The target is uroporphyrin-III C-methyltransferase.

Target sequence: MGKLLWKRVYDLPEKGDGFRILADRLWPRGISKEKACISEWAKEITPSSGLRQAYHRSEIDYKTFSELYAKELVQNPCTKDFTDKIKAELKNRNVTVLYANKDVEQSHIPVLQRFIEKVLNG

Starting minibinder sequence: SEDLLQEALSLTGGGEPEALVRVLRRLRERFVRRLGSDPEFERTYERLARRIRESKGDYSLEVIVLGSALKRGKSKEAVVKAFKRSFERVEAEQ

Predicted structure:
Amino acid sequence: MGKLLWKRVYDLPEKGDGFRILADRLWPRGISKEKACISEWAKEITPSSGLRQAYHRSEIDYKTFSELYAKELVQNPCTKDFTDKIKAELKNRNVTVLYANKDVEQSHIPVLQRFIEKVLNG
Amino acid sequence: SEDLLQEALSLTGGGEPEALVRVLRRLRERFVRRLGSDPEFERTYERLARRIRESKGDYSLEVIVLGSALKRGKSKEAVVKAFKRSFERVEAEQ
């Protein structure tokens, strides 16, 4: 059973990364698809446009953003395929979830991480 | 205001339209009580309430934006701006 790993998309790809999933809605600035070496771009499970915009404009705080995103993940019809893919890949190799945001603690990543970990442990 | 925000959050993604309208109405009452009346606020409120009842989409985020602004103690101008902006984004997408 491989490990679930988390790193910035700007960090150098490593052989131990295994299956590399980008978890951002927009393509990261300043890196080509060739250099990013992603296996899958999972933009469908990222926060909705409205939710992201409300947070970016400071119309809601991080606590509210986090709660809403967690609900979106539960209700999103693409969530099962995403988590099933992670489970399947983990049977053979590590899975690395990639993100662009430097300020990870104020992003969607902690929410996504808790969600994936809950699914993997249940 | 904390209780209303939590109720709006609980209605996200499929709550009954009338339940969301009741939360919105209570938030309007809080706005008027704390900040006084505002014609632009009232127009936005009436249009949003109509959209929720018509079930033309999920408008819980717009209610939550209002609740968040009130909970955070924002000024009248800031509350109206955030509320109106969130609703106008949805209208522009129509």

Every structure and every effect on binding described here is a computed prediction, not a measurement.

Problem 1. Binder Leu9, in helix 1, rests against target Leu68. What does L9I do?

Solution. It is predicted to strengthen binding and is carried forward. Ile9 meets the same leucine, so the contacts do not explain the gain, though its branching may fit this hydrophobic spot better.

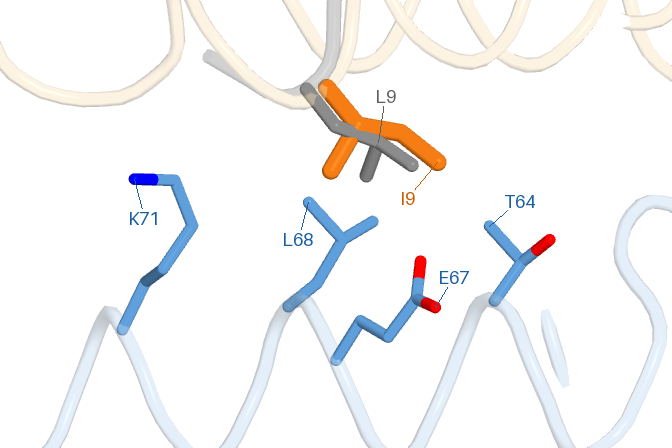
L9I beside target Thr64, Glu67, Leu68 and Lys71, with the old side chain gray, the new one orange and target residues blue. These views use one predicted model apiece and draw its polar contacts as dashes; only those that persist from model to model count as bonds in the text.

Problem 2. Binder Ile64, in helix 4, also touches target Leu68. How does I64Y compare with the best design so far?

Solution. A large drop in affinity is expected, so Ile64 stays. The binder cannot be placed reliably; perhaps tyrosine is too bulky here.

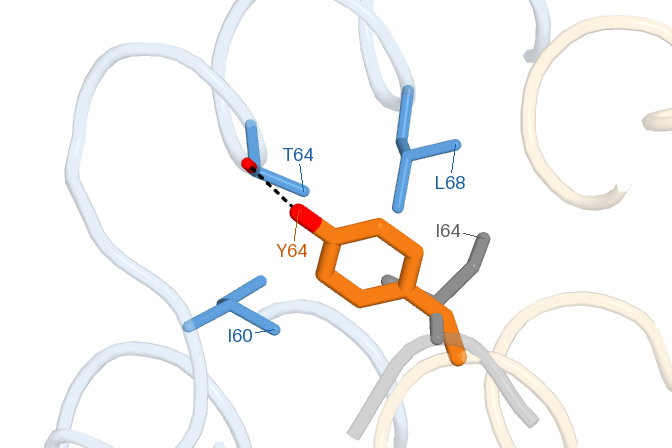
I64Y with target Ile60, Thr64 and Leu68.

Problem 3. Binder Arg89, in helix 5, contacts target Gln53 and forms a salt bridge with Glu59, near the like-charged Arg57. Binder loop residue Glu93 grazes target Ser49. What follows from R89L and E93S?

Solution. The pair is predicted to destabilize the complex and is dropped. Leu89 keeps only Gln53, Ser93 has no lasting contact, and binder Ile9 shifts from target Leu68 to Thr64. The lost salt bridge is a plausible cause, though neither mutation is tested alone.

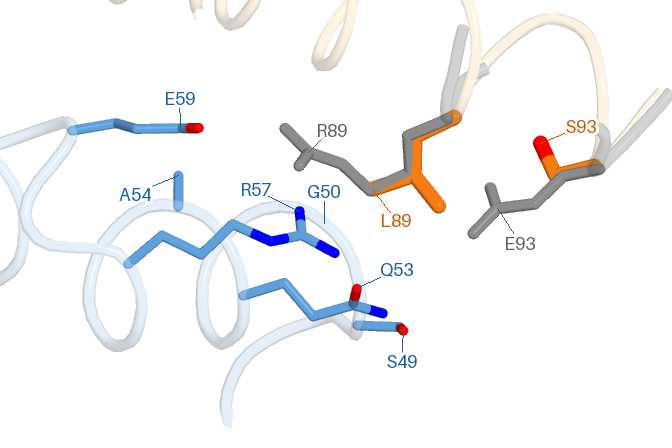
R89L and E93S with target Ser49, Gln53, Arg57 and Glu59.

Problem 4. Binder Arg85, in helix 5, lies against target Arg57, another positive residue. What is the effect of R85K?

Solution. Predicted binding is essentially unchanged, and Arg85 remains. Lysine loses the packing but stays near the like charge, suggesting that this packing contributes little.

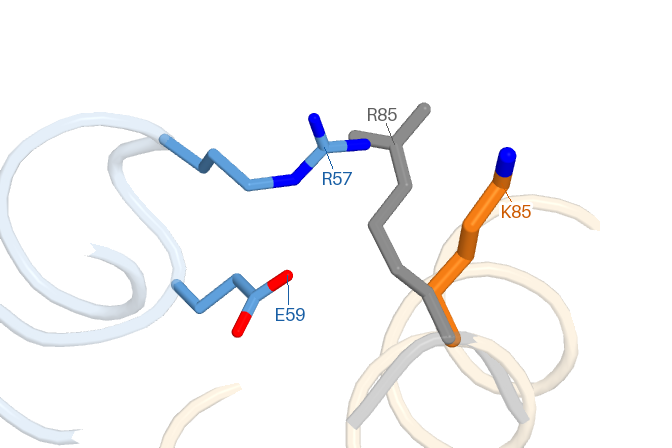
R85K with target Arg57 and Glu59.

Problem 5. What if R85Y puts an uncharged ring in place of that arginine beside target Arg57?

Solution. Affinity is expected to stay level, and the mutation is not kept. Tyr85 leans on Arg57 without the like charge, so repulsion here is probably no great burden.

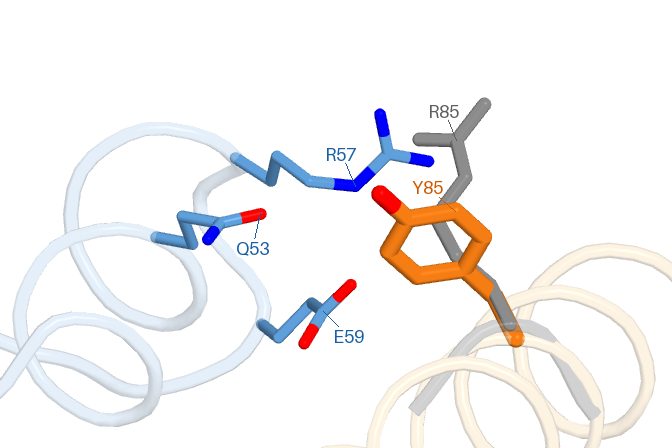
R85Y with target Gln53, Arg57 and Glu59.

Problem 6. Binder Ile9 touches target Leu68, while binder Arg89 reaches target Gln53 and Glu59. How do I9L and R89K fare together?

Solution. They are predicted to weaken binding sharply and are discarded. Leu9 still meets Leu68, but Lys89 makes no persistent contact. Undoing the first round probably costs something, and lysine, although positive, may lack arginine's reach.

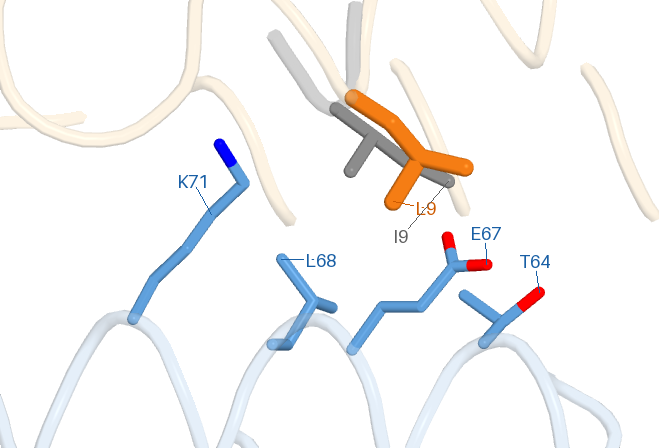
I9L with target Thr64, Glu67, Leu68 and Lys71.

Problem 7. Binder Val65, in helix 4, sits against target Glu59. What happens with V65H?

Solution. The complex is predicted to be far less stable, so Val65 stays. No dependable binding arrangement emerges. The larger, polar ring may not fit where valine does.

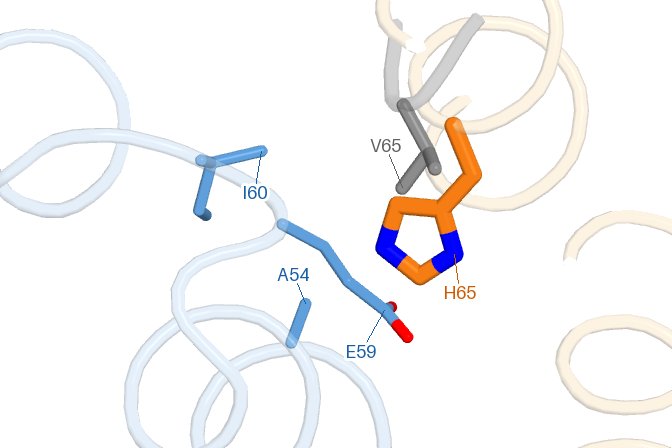
V65H with target Ala54, Glu59 and Ile60.

Problem 8. Binder loop residue Gly13 brushes target Gln75, and binder Leu61, in helix 4, covers target Gly50. What comes of G13R with L61F?

Solution. This round is expected to reduce affinity greatly, and neither mutation is kept. The binder's placement becomes uncertain. Phenylalanine could crowd the target helix, or the loop could need glycine's flexibility; the effects cannot be separated.

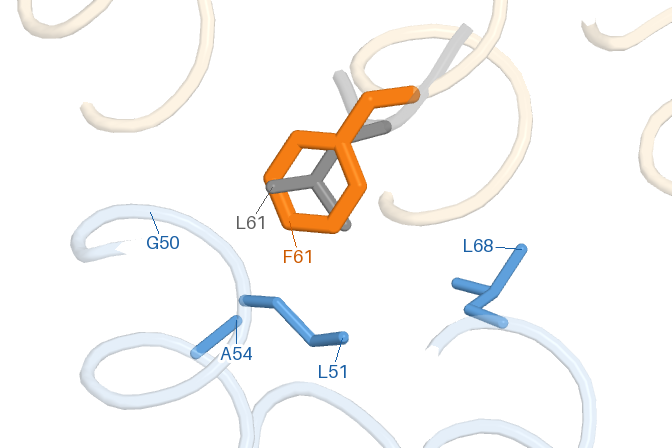
L61F with target Gly50, Leu51, Ala54 and Leu68.

Problem 9. Binder Ser10, in helix 1, just reaches target Lys71, while binder Ala69, in helix 4, has no regular target partner. What do S10D and A69G do?

Solution. Together they are predicted to stabilize the complex, and both join the best design so far. Asp10 only skims Lys71 and Gly69 still lacks a partner, but binder Ala82 gains contact with target Glu59. Attraction between aspartate and lysine, or a small shift in helix packing, might be responsible.

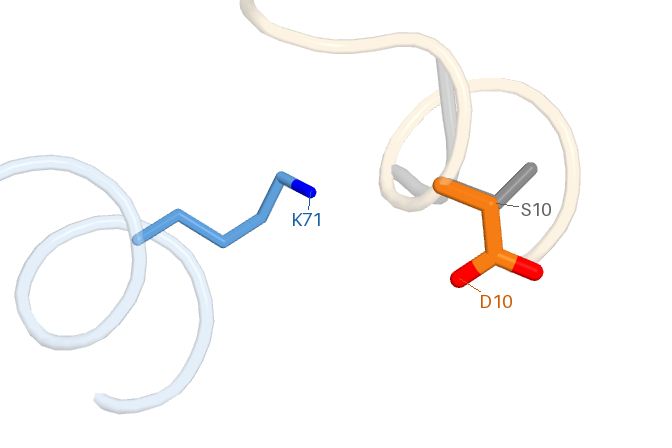
S10D with target Lys71.

Problem 10. In helix 4, binder Val65 touches target Glu59, and binder Arg72 hydrogen-bonds to the backbone of target Ser58. What is the result of V65M and R72Y?

Solution. Much weaker binding is predicted, so both are set aside. Met65 contacts target Ala54 as well as Glu59, Tyr72 bonds to target Asp61 instead of Ser58, and binder Ser68 loses target Ile60. The new contacts may come at the price of unseating helix 4.

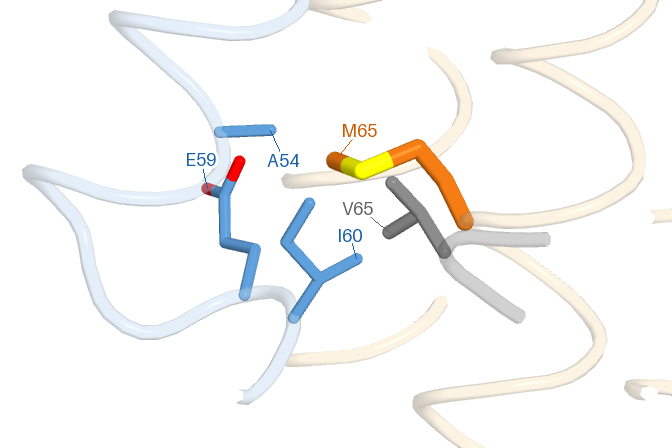
V65M with target Ala54, Glu59 and Ile60.

Problem 11. Binder loop residues Lys74 and Glu93 lightly touch target Ser58 and Ser49, respectively. How do K74Q and E93H affect binding?

Solution. Expected affinity hardly moves, and the pair is not adopted. Neither new residue holds a target contact, which suggests peripheral positions. Elsewhere, binder Gln6 gains a hydrogen bond to target Glu67 and binder Leu61 reaches target Ala54, without net benefit.

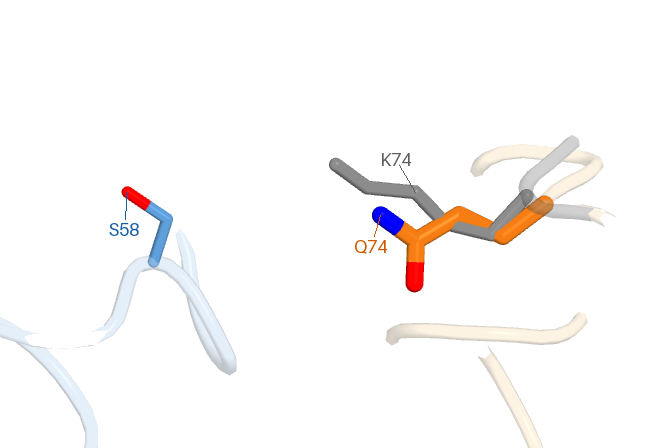
K74Q with target Ser58.

Problem 12. Binder loop residue Gly57 has no consistent target contact, while binder Ile64 rests on target Leu68. What about G57K with I64V?

Solution. The pair is expected to enhance affinity and is carried forward. Lys57 finds no steady partner, and Val64 only grazes target Ile60, Thor64 and Leu68. A smaller residue may ease the fit, consistent with the I64Y result, but an indirect effect of Lys57 is also possible.

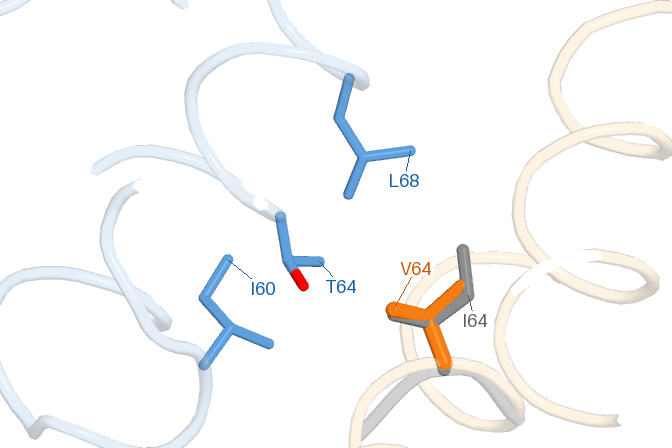
I64V with target Ile60, Thor64 and Leu68.

Problem 13. Binder Arg85 now forms a salt bridge with target Glu59 while lying against Arg57. What does R85K do in this setting?

Solution. It is predicted to leave binding much as it was, and Arg85 is retained. Lys85 makes only glancing contact with Glu59, and binder Thr12 loses its packing against target Lys71. This salt bridge appears dispensable.

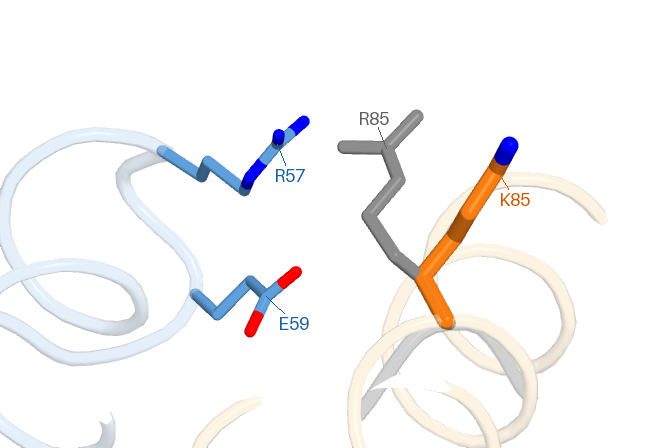
R85K beside target Arg57 and Glu59.

Problem 14. Binder Ile9 now nestles against target Thr64, Glu67 and Leu68, and binder Arg89 still engages target Gln53 and Glu59. What follows from I9E and R89S?

Solution. They are predicted to destabilize the complex severely and are dropped. The modelled arrangement is too uncertain to assign contacts. Glutamate would bring a negative charge near Glu67 and hydrophobic Leu68, while serine is probably too short to reach Glu59; either could matter.

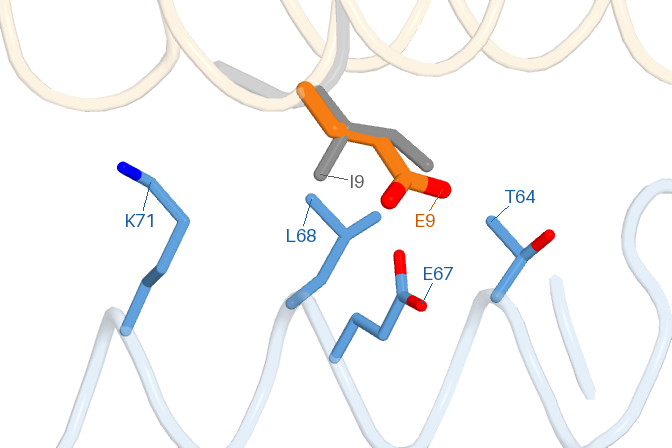
I9E laid onto the earlier design's pose, with target Thr64, Glu67, Leu68 and Lys71.

Problem 15. Binder Ser68, in helix 4, touches target Ile60, and binder Arg85 contacts target Arg57 and Glu59. How do S68W and R85V fare?

Solution. Reduced affinity is expected, so the best design so far stands. Trp68 spreads over target Glu59, Ile60 and Asp61, while Val85 scarcely reaches Arg57 and Glu59. Binder Arg72 loses its bonds to the backbone of target Ser58 and Glu59, and binder Ala82 loses Glu59. Since position 85 tolerates other changes, tryptophan's bulk is the likelier cause.

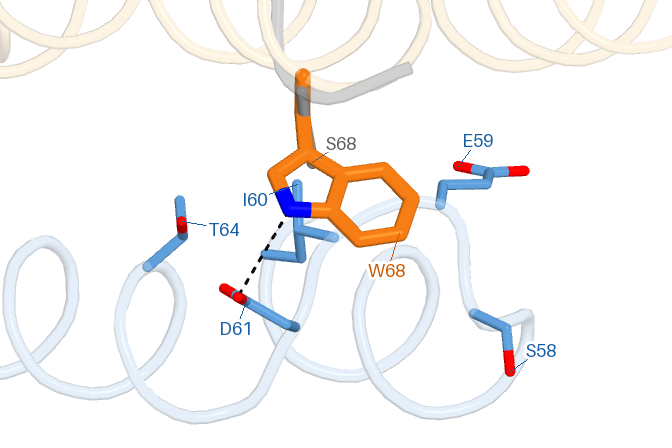
S68W with target Ser58, Glu59, Ile60 and Asp61.

Problem 16. Binder Asp10 makes a backbone hydrogen bond to target Lys71, and binder Ala82, in helix 5, touches target Glu59. What do D10L and A82S change?

Solution. The complex is predicted to be about as stable as before, and neither mutation is kept. Both contacts survive. Binder Arg72 gains packing against target Asp61, while binder Ile9 and Thr12 lose target Thr64 and Lys71, respectively. A negative charge at position 10 therefore seems inessential.

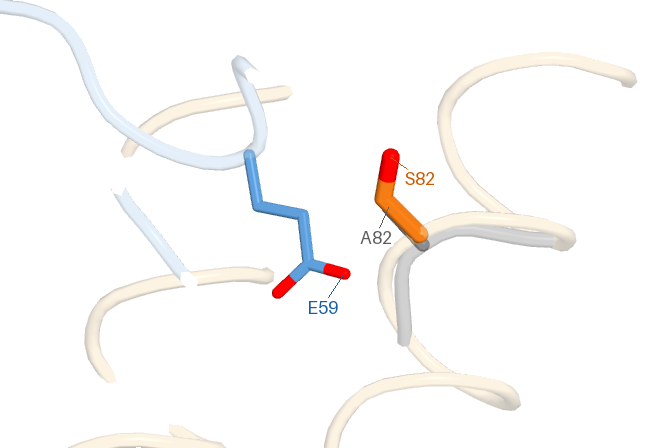
A82S with target Glu59.

The best design overall comes from round 12. It carries L9I, S10D, G57K, I64V and A69G, has a confidently modelled interface, and is predicted to bind far more strongly than the starting design.

Final sequence: SEDLLQEAIDLTGGGEPEALVRVLRRLRERFVRRLGSDPEFERTYERLARRIRESKKDYSLEVVVLGSGLKRGKSKEAVVKAFKRSFERVEAEQ

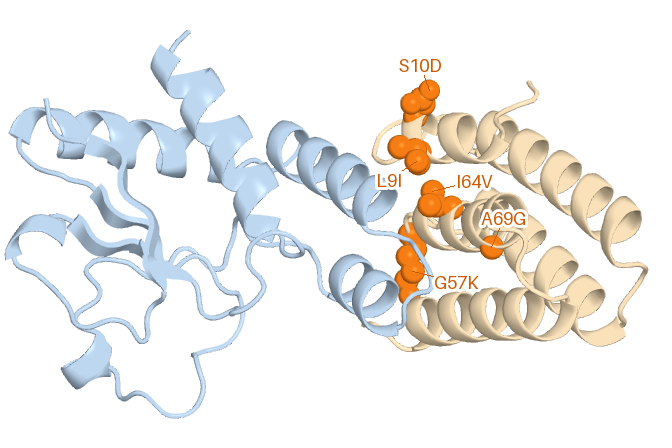
The whole final complex, with the target pale blue, the binder pale orange and side chains that differ from the start as orange spheres.

The predictions favor a binder that covers the hydrophobic patch around target Leu68 and fits closely against the target loop from Ser58 to Asp61. At the patch, they prefer isoleucine at binder position 9, with backbone hydrogen bonds from binder positions 10 and 12 to target Lys71 and Gln75. Along helix 4, they favor modest side chains: Leu61 against target Gly50, Leu51 and Ala54, Val65 against target Glu59, and Ser68 against target Ile60. Binder Val64 and Gly69 fit this pattern, although each is tested only within a pair.

Around the target loop, the predictions favor arginine at binder position 72 for bonds to the backbone, and at 89 for the salt bridge with target Glu59, again on evidence from paired mutations. Binder position 85 is more forgiving, accepting lysine or tyrosine. Changes to avoid are large rings at binder positions 64 and 65 and, less certainly, extra bulk at 61 or 68, a negative charge at 9, and replacement of Arg72 or Arg89.